The target was Bcl-2-like protein 15 from Protacanthopterygii.

Target sequence: MSPRDIEQQTFDIIRCFFEEEQNPVCNRKVYGGIESDGPGDDDGFDPVVIADKLRELGDDFEVKFIQPHIRKLQQAVADKAVEEFARTVDSLCAAQRTEVAPEMQLLRASMALGLYVKKTCPDLRATIQSCMTAFINTRLAGWITQQGGWDQVTMV

Starting minibinder sequence: SPFRFFSREQRSLVRSFIMRLTRHRLEELLEQARETSDPRERRRLMREYYRVRRRYRRRFGNQ

Predicted complex (target, then binder):
């Protein structure tokens, strides 16, 4: 097989790779893999099949190596934001004297911080919502359950 | 900004938190823009990045 044959096959494979989802029927006619019953049949080369295998290889690599790393990085970033939120809530409570239960103090401070950020920093809305949810689930959900649920802790 | 729930000392803590969280959001937007393969999504993320950065600089200077 000559170097020009490889170059033409590479061109056909890469073209199929980029065009497969747009016009698969048209691409099959161009590559002739369906009607390959002539003399000296060269069915050993099918750029559609090869492009599909290369696409599967790329998808498998993304799933196995790329996507888990991206999710891990995103989770580490989210975890840092939750740590900063919790540290700030703890500092707000420590800086204030109060006559309410410690968990009610934490709840009030976390809601006040969340509300302020929601109101004044629209760019942080999704981030602060995630922080509040994680904080409540980690630090307050047990206490809320012990009090008899959300209805009980929100009674005036 | 009116801080209905915060004393003077608490406002400093909240300001520091918002500054750090905004830096975090900016880093996140850059990472998302770098990782996406969709040019429309990349442009949308970069517009968001510059909008957030402008508000950050207005609120906190170059900190």
């Amino acid at each position: 097989m000559s170097p020009r044959d490889i170059e033409q096959q590479t061109f056909d494979i890469i073209r199929c790779f980029f065009e497969e989802e747009q016009n698969p029927v048209c691409n099959r006619k161009v590559y002739g893999g369906i009607e390959s019953d002539g003399p000296g049949d060269d069915d050993g080369f099918d750029p559609v099949v090869i492009a599909d295998k290369l696409r599967e290889l790329g998808d498998d690599f993304e799933v196995k190596f790329i996507q888990p790393h991206i999710r891990k990085l995103q989770q580490a970033v989210a975890d840092k934001a939750v740590e900063e939120f919790a540290r700030t809530v703890d500092s707000l409570c420590a800086a204030q004297r109060t006559e309410v239960a410690p968990e009610m103090q934490l709840l009030r401070a976390s809601m006040a911080l969340g509300l302020y950020v929601k109101k004044t920093c629209p760019d942080l809305r999704a981030t602060i919502q995630s922080c509040m949810t994680a904080f409540i689930n980690t630090r307050l959900a047990g206490w809320i359950t012990q009090q008899g649920g959300w209805d009980q802790v929100t009674m005036v | 900004s009116p801080f209905r729930f915060f004393s003077r000392e608490q406002r400093s803590l909240v300001r520091s938190f918002i500054m750090r969280l905004t830096r975090h959001r900016l880093e996140e937007l850059l990472e998302q823009a770098r990782e996406t393969s969709d040019p429309r999504e990349r442009r949308r993320l970069m517009r968001e990045y510059y909008r957030v950065r402008r508000r950050y600089r207005r609120r906190f200077g170059n900190q």

All structures and outcomes described here were predicted by a model, and none was measured in an experiment.

## Variant 1: Val14

Changing binder valine 14 to isoleucine left predicted binding essentially unchanged. The starting design could not be placed reliably on the target, whereas here Ile14, in the first helix, lay against target Leu92, Leu113 and Tyr116. These contacts brought no clear advantage, so the starting design remained the template, the design on which further changes were made.

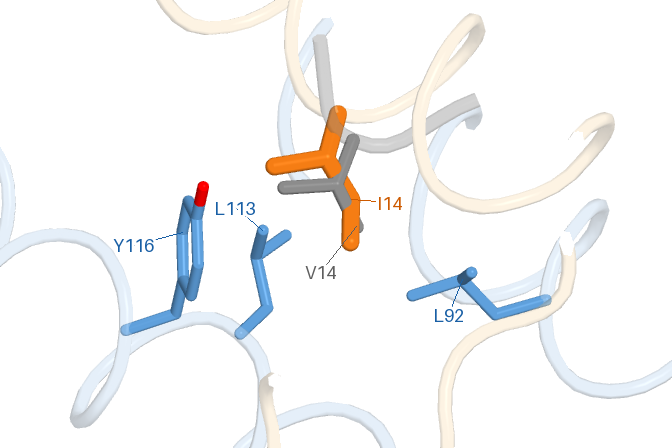
Valine 14 to isoleucine, with the old side chain in gray, the new one in orange, and target Leu92, Leu113 and Tyr116 in blue. Each close-up shows one of several predicted models, with close polar atoms joined by dashes; the description keeps to bonds found in a majority of the models.

## Variant 2: Phe3

Phenylalanine 3 to leucine, in the binder's N-terminal loop, was predicted to be neutral. Neither version had a dependable placement, so there were no contacts to interpret. The template kept Phe3.

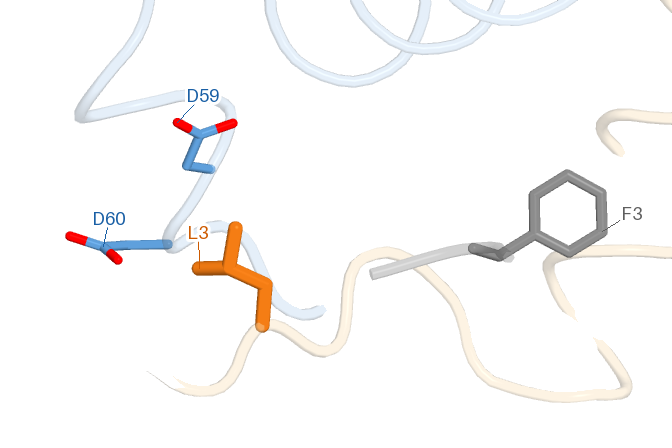
Phenylalanine 3 to leucine, with target Asp59 and Asp60 and the old binder laid onto the new pose.

## Variant 3: Phe3 and Glu31

Together, phenylalanine 3 to tryptophan and glutamate 31 to isoleucine made the binder far more likely to bind, by the model. A defined pose emerged, with Trp3 against target Tyr116 and Ile31, in the first helix, against target Leu73 and Gln74. A nonpolar side chain plausibly suited Leu73 better than a carboxylate, although this variant alone could not separate the two changes. It became the template.

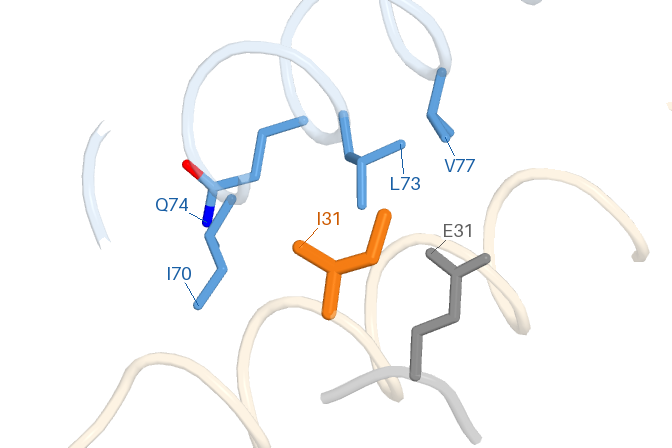
Glutamate 31 to isoleucine, with target Ile70, Leu73, Gln74 and Val77.

## Variant 4: Trp3

Reverting binder tryptophan 3 to phenylalanine had no clear effect on predicted affinity. Phenylalanine kept the contact with target Tyr116 and also reached Thr120. Since either ring served, the preceding gain could be attributed to binder Ile31. The template retained Trp3.

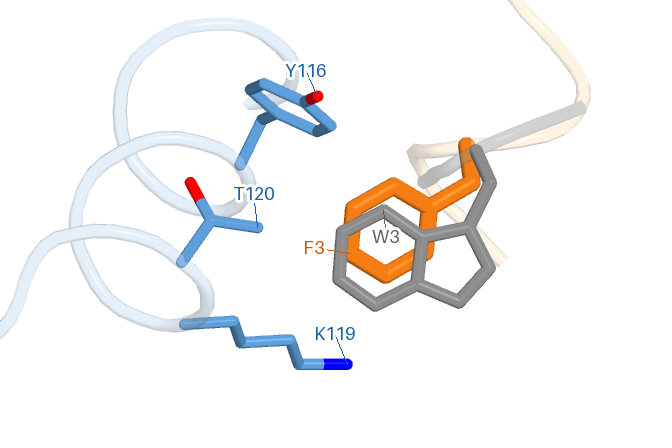
Tryptophan 3 to phenylalanine, with target Tyr116, Lys119 and Thr120.

## Variant 5: Glu35

Binder glutamate 35 to alanine was predicted to stabilize the complex. The glutamate, late in the first helix, had touched target Ile70 and hydrogen-bonded to Gln74. Alanine instead made a backbone hydrogen bond to target Gln67. A small, helix-favoring residue may have let this end of the helix settle more comfortably. This variant became the template.

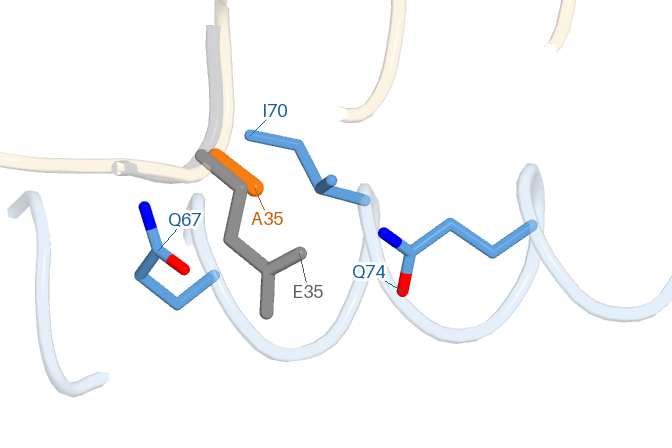
Glutamate 35 to alanine, with target Gln67, Ile70 and Gln74.

## Variant 6: Arg25

With arginine 25 changed to isoleucine in the binder's first helix, predicted affinity decreased sharply. Isoleucine kept arginine's contact with target Leu124 and added Val77, but the binder moved. Despite new contacts elsewhere, binder Phe17 parted from target Val117, and binder His24 from target Lys80 and Ala81. The β-branched side chain may have fitted poorly where flexible arginine had lain. Arg25 was kept.

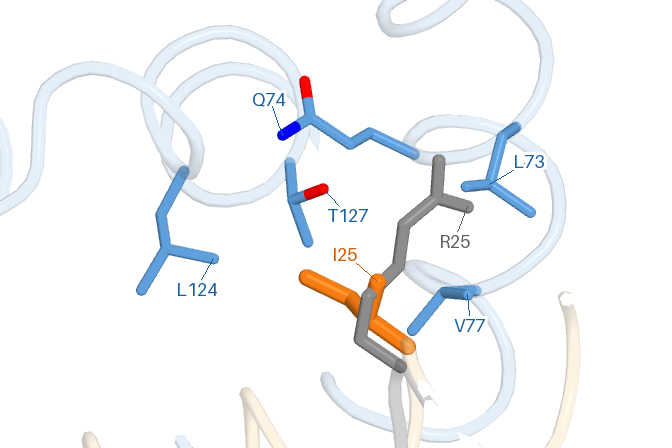
Arginine 25 to isoleucine, with target Val77, Leu124 and Thr127 and the old binder laid onto the new pose.

## Variant 7: Leu13 and Arg20

Leucine 13 to phenylalanine and arginine 20 to leucine, both in the binder's first helix, together reduced predicted binding. Position 13 still rested on target Ser91. Leu20 stayed against target Glu84 but could not reproduce arginine's salt bridge. That loss was a plausible cause, though neither change was tested alone, and neither was carried forward.

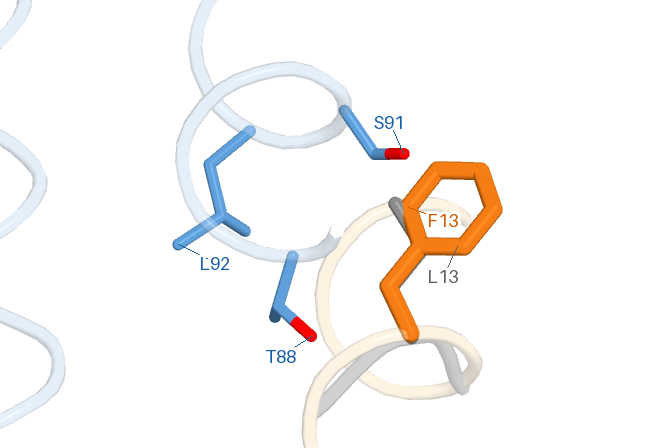
Leucine 13 to phenylalanine, with target Thr88, Ser91 and Leu92.

## Variant 8: Phe17

Binder phenylalanine 17 to leucine was predicted to be neutral. From the first helix, the ring had nestled among target Glu84, Phe85, Thr88, Leu113, Val117 and Ile128. Leucine fell short of Val117 and Ile128 but kept the rest, suggesting that this largely nonpolar pocket did not require an aromatic ring. The template stayed as it was.

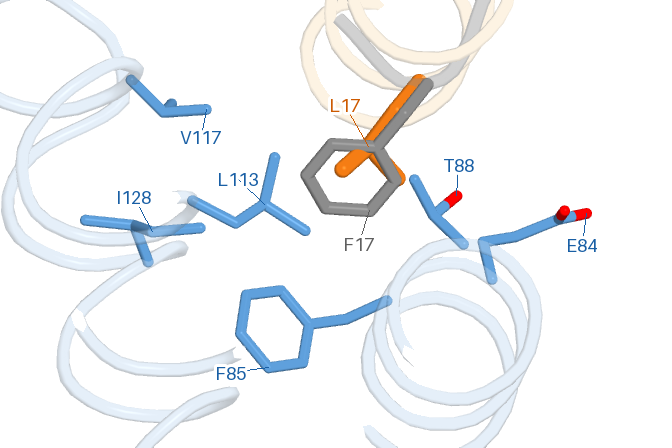
Phenylalanine 17 to leucine, with target Phe85, Thr88, Leu113, Val117 and Ile128.

## Variant 9: Glu28

Glutamate 28 to lysine, in the first helix, made the binder less likely to bind, by the model. Glutamate had hydrogen-bonded to target Thr127, while lysine only grazed target Val77. Binder Arg34 and Ala35 also lost polar contacts. Lysine's charged amine cannot accept a hydrogen bond, which may explain part of the cost. Glu28 stayed.

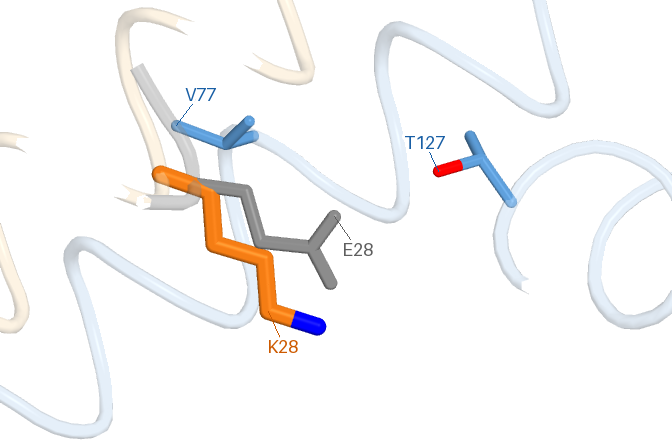
Glutamate 28 to lysine, with target Val77 and Thr127.

## Variant 10: Ile31

Binder isoleucine 31 to glycine was predicted to be strongly deleterious. The packing against target Leu73 and Gln74 vanished, and glycine made no lasting contact in its place. Glycine may also have loosened the helix. The result supported the value of a nonpolar side chain here, and the template kept Ile31.

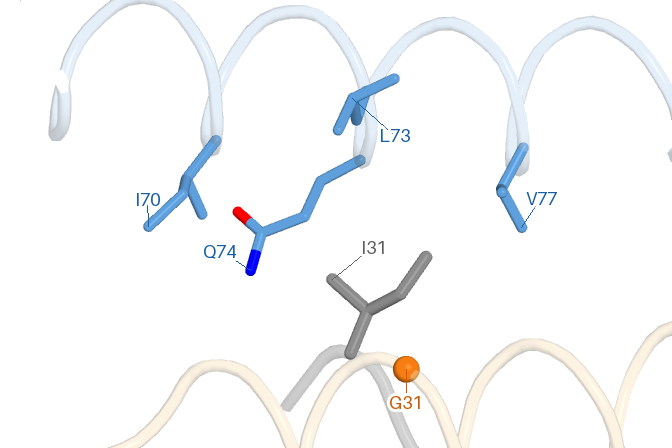
Isoleucine 31 to glycine, with target Ile70, Leu73, Gln74 and Val77.

## Variant 11: Ala35

Changing binder alanine 35 to asparagine was predicted to destabilize the complex. Contact with target Ile70 replaced the backbone hydrogen bond to target Gln67, and binder Arg34 lost hold of target Glu62 and Ile70. Like the original glutamate, asparagine is larger, more polar and less helix-favoring than alanine, any of which could have mattered. The change was dropped.

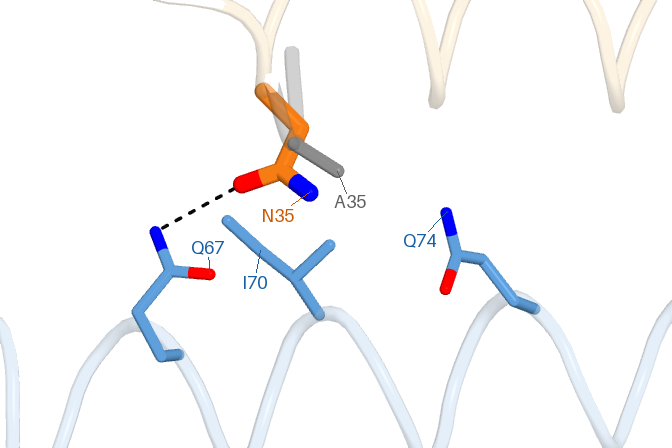
Alanine 35 to asparagine, with target Gln67, Ile70 and Gln74.

## Variant 12: Arg25 and Arg34

When binder arginine 25 to leucine was combined with arginine 34 to valine, predicted affinity decreased. Leu25 kept the contact with target Leu124 and added Asp123. Farther along the first helix, Val34 had no persistent partner, whereas arginine had touched target Ile70 and formed a salt bridge with Glu62. Either change could have been responsible, and the template retained both arginines.

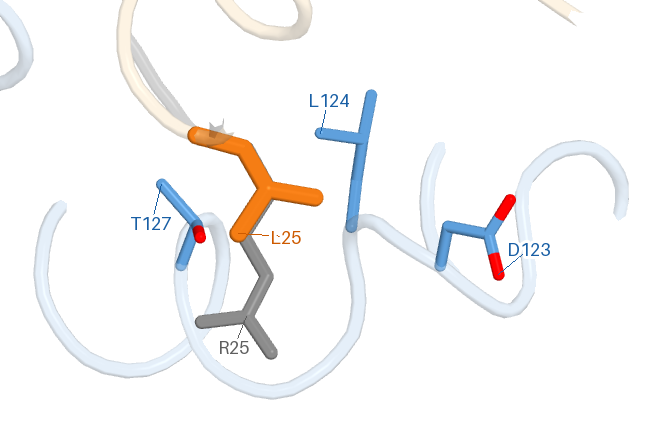
Arginine 25 to leucine, with target Asp123, Leu124 and Thr127.

## Variant 13: Phe6 and Gln10

Phenylalanine 6 to aspartate in the binder's loop, with glutamine 10 to histidine in its first helix, left predicted binding about the same. Asp6 gave up the ring's contacts with target Leu92, Ala112 and Tyr116, while position 10 stayed on Leu92. Binder Trp3 moved from target Tyr116 to Gln96, Gln105 and Arg108, so the loop may have compensated by rearranging. Neither change was adopted.

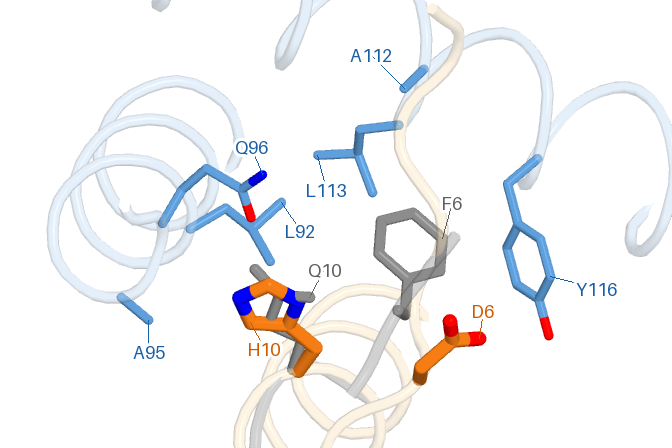
Glutamine 10 to histidine and phenylalanine 6 to aspartate, with target Leu92, Gln96, Ala112 and Tyr116.

## Variant 14: Phe17

Binder phenylalanine 17 to histidine was predicted to be deleterious. Histidine kept the same neighbors as leucine had, target Glu84, Phe85, Thr88 and Leu113, and added a hydrogen bond to Thr88. Because leucine was tolerated, the likelier problem was polarity rather than reach: the new bond may not have repaid the cost of taking a polar ring out of water. Phe17 remained.

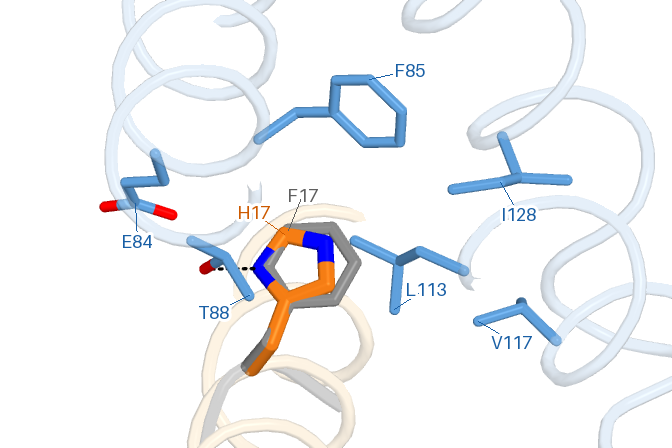
Phenylalanine 17 to histidine, with target Glu84, Phe85, Thr88 and Leu113.

## Variant 15: Val52

Valine 52 to lysine, in the binder's second helix, reduced predicted binding. Valine had rested against target Asp123, and lysine formed a salt bridge with it, while binder Arg34 and Ala35 lost their polar contacts. Pairing charges carries a desolvation cost, but the local contacts did not explain the decline. Val52 was retained.

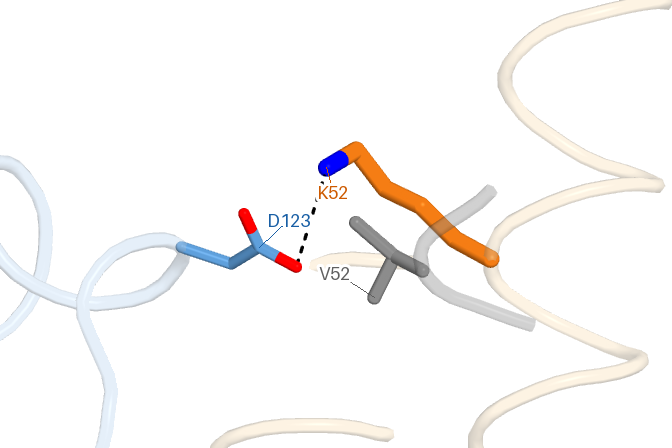
Valine 52 to lysine, with target Asp123.

## Variant 16: Trp3

Binder tryptophan 3 to phenylalanine, now on the template containing Ala35, was again predicted to be neutral. Both rings leaned on target Tyr116, so tryptophan's extra bulk appeared unnecessary. The template was left alone.

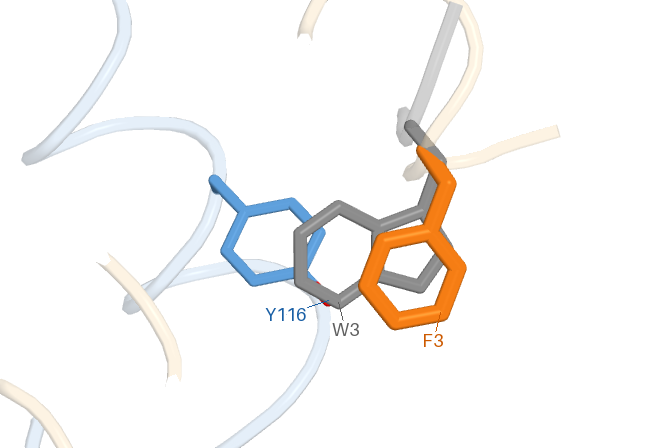
Tryptophan 3 to phenylalanine, with target Tyr116.

## Variant 17: Ile18 and Val52

Isoleucine 18 to leucine and valine 52 to isoleucine, one in each binder helix, were together predicted to destabilize the complex. Leu18 kept contact with target Tyr116 and Cys121 but lost Val117, while position 52 still touched target Asp123. Isoleucine's branching may have fitted better at position 18, though the pairing left the cause uncertain. Both changes were discarded.

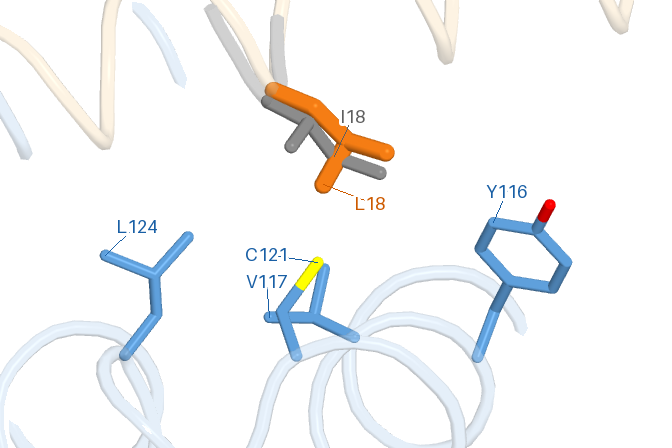
Isoleucine 18 to leucine, with target Tyr116, Val117, Cys121 and Leu124.

## Variant 18: His24

With histidine 24 changed to leucine in the binder's first helix, predicted affinity increased. Leucine preserved histidine's contacts with target Lys80 and Ala81 and also reached Val77, probably making a better match to this mostly aliphatic patch. The salt bridge from binder Arg34 and the backbone hydrogen bond from Ala35 disappeared, suggesting that neither was essential. This variant became the template.

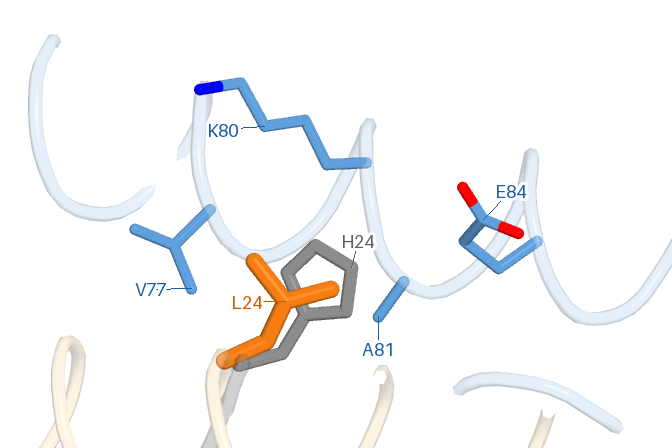
Histidine 24 to leucine, with target Val77, Lys80, Ala81 and Glu84.

## The resulting design

Variant 18 was the best overall and, by the model, far more likely to bind than the starting design, with a confidently predicted interface. It carried phenylalanine 3 to tryptophan, histidine 24 to leucine, glutamate 31 to isoleucine and glutamate 35 to alanine.

Final sequence: SPWRFFSREQRSLVRSFIMRLTRLRLEELLIQARATSDPRERRRLMREYYRVRRRYRRRFGNQ

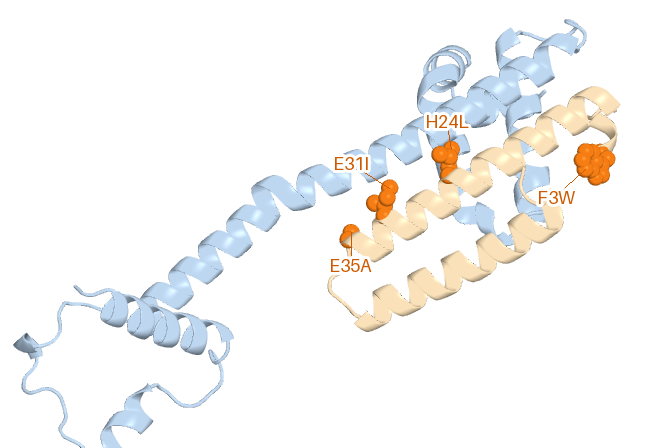
The final complex, with the target in pale blue, the binder in pale orange and the side chains that differ from the start as orange spheres.

## What the predictions favored

The predictions favored a long binder helix with a nonpolar face toward the target. Binder Ile31, against target Leu73 and Gln74, had the clearest support, and Leu24 extended that face over target Val77, Lys80 and Ala81. Binder position 17 accepted phenylalanine or leucine in the pocket around target Phe85 and Leu113. Binder Val14, Ile18 and Leu21 completed the face, although Leu21 was never varied, and alanine did best among the residues tried at position 35. The N-terminal loop was more permissive, taking phenylalanine or tryptophan at position 3.

Among the binder's polar residues, the model favored keeping Arg25 beside target Leu124, Glu28 over lysine and, less certainly, Arg20 paired with target Glu84. The changes to avoid most were glycine at position 31 and isoleucine at 25, followed by histidine at 17, asparagine at 35 and lysine at 28 or 52. An added hydrogen bond or salt bridge was no guarantee of improved predicted binding, and the gains came from replacing polar residues with nonpolar ones of suitable size.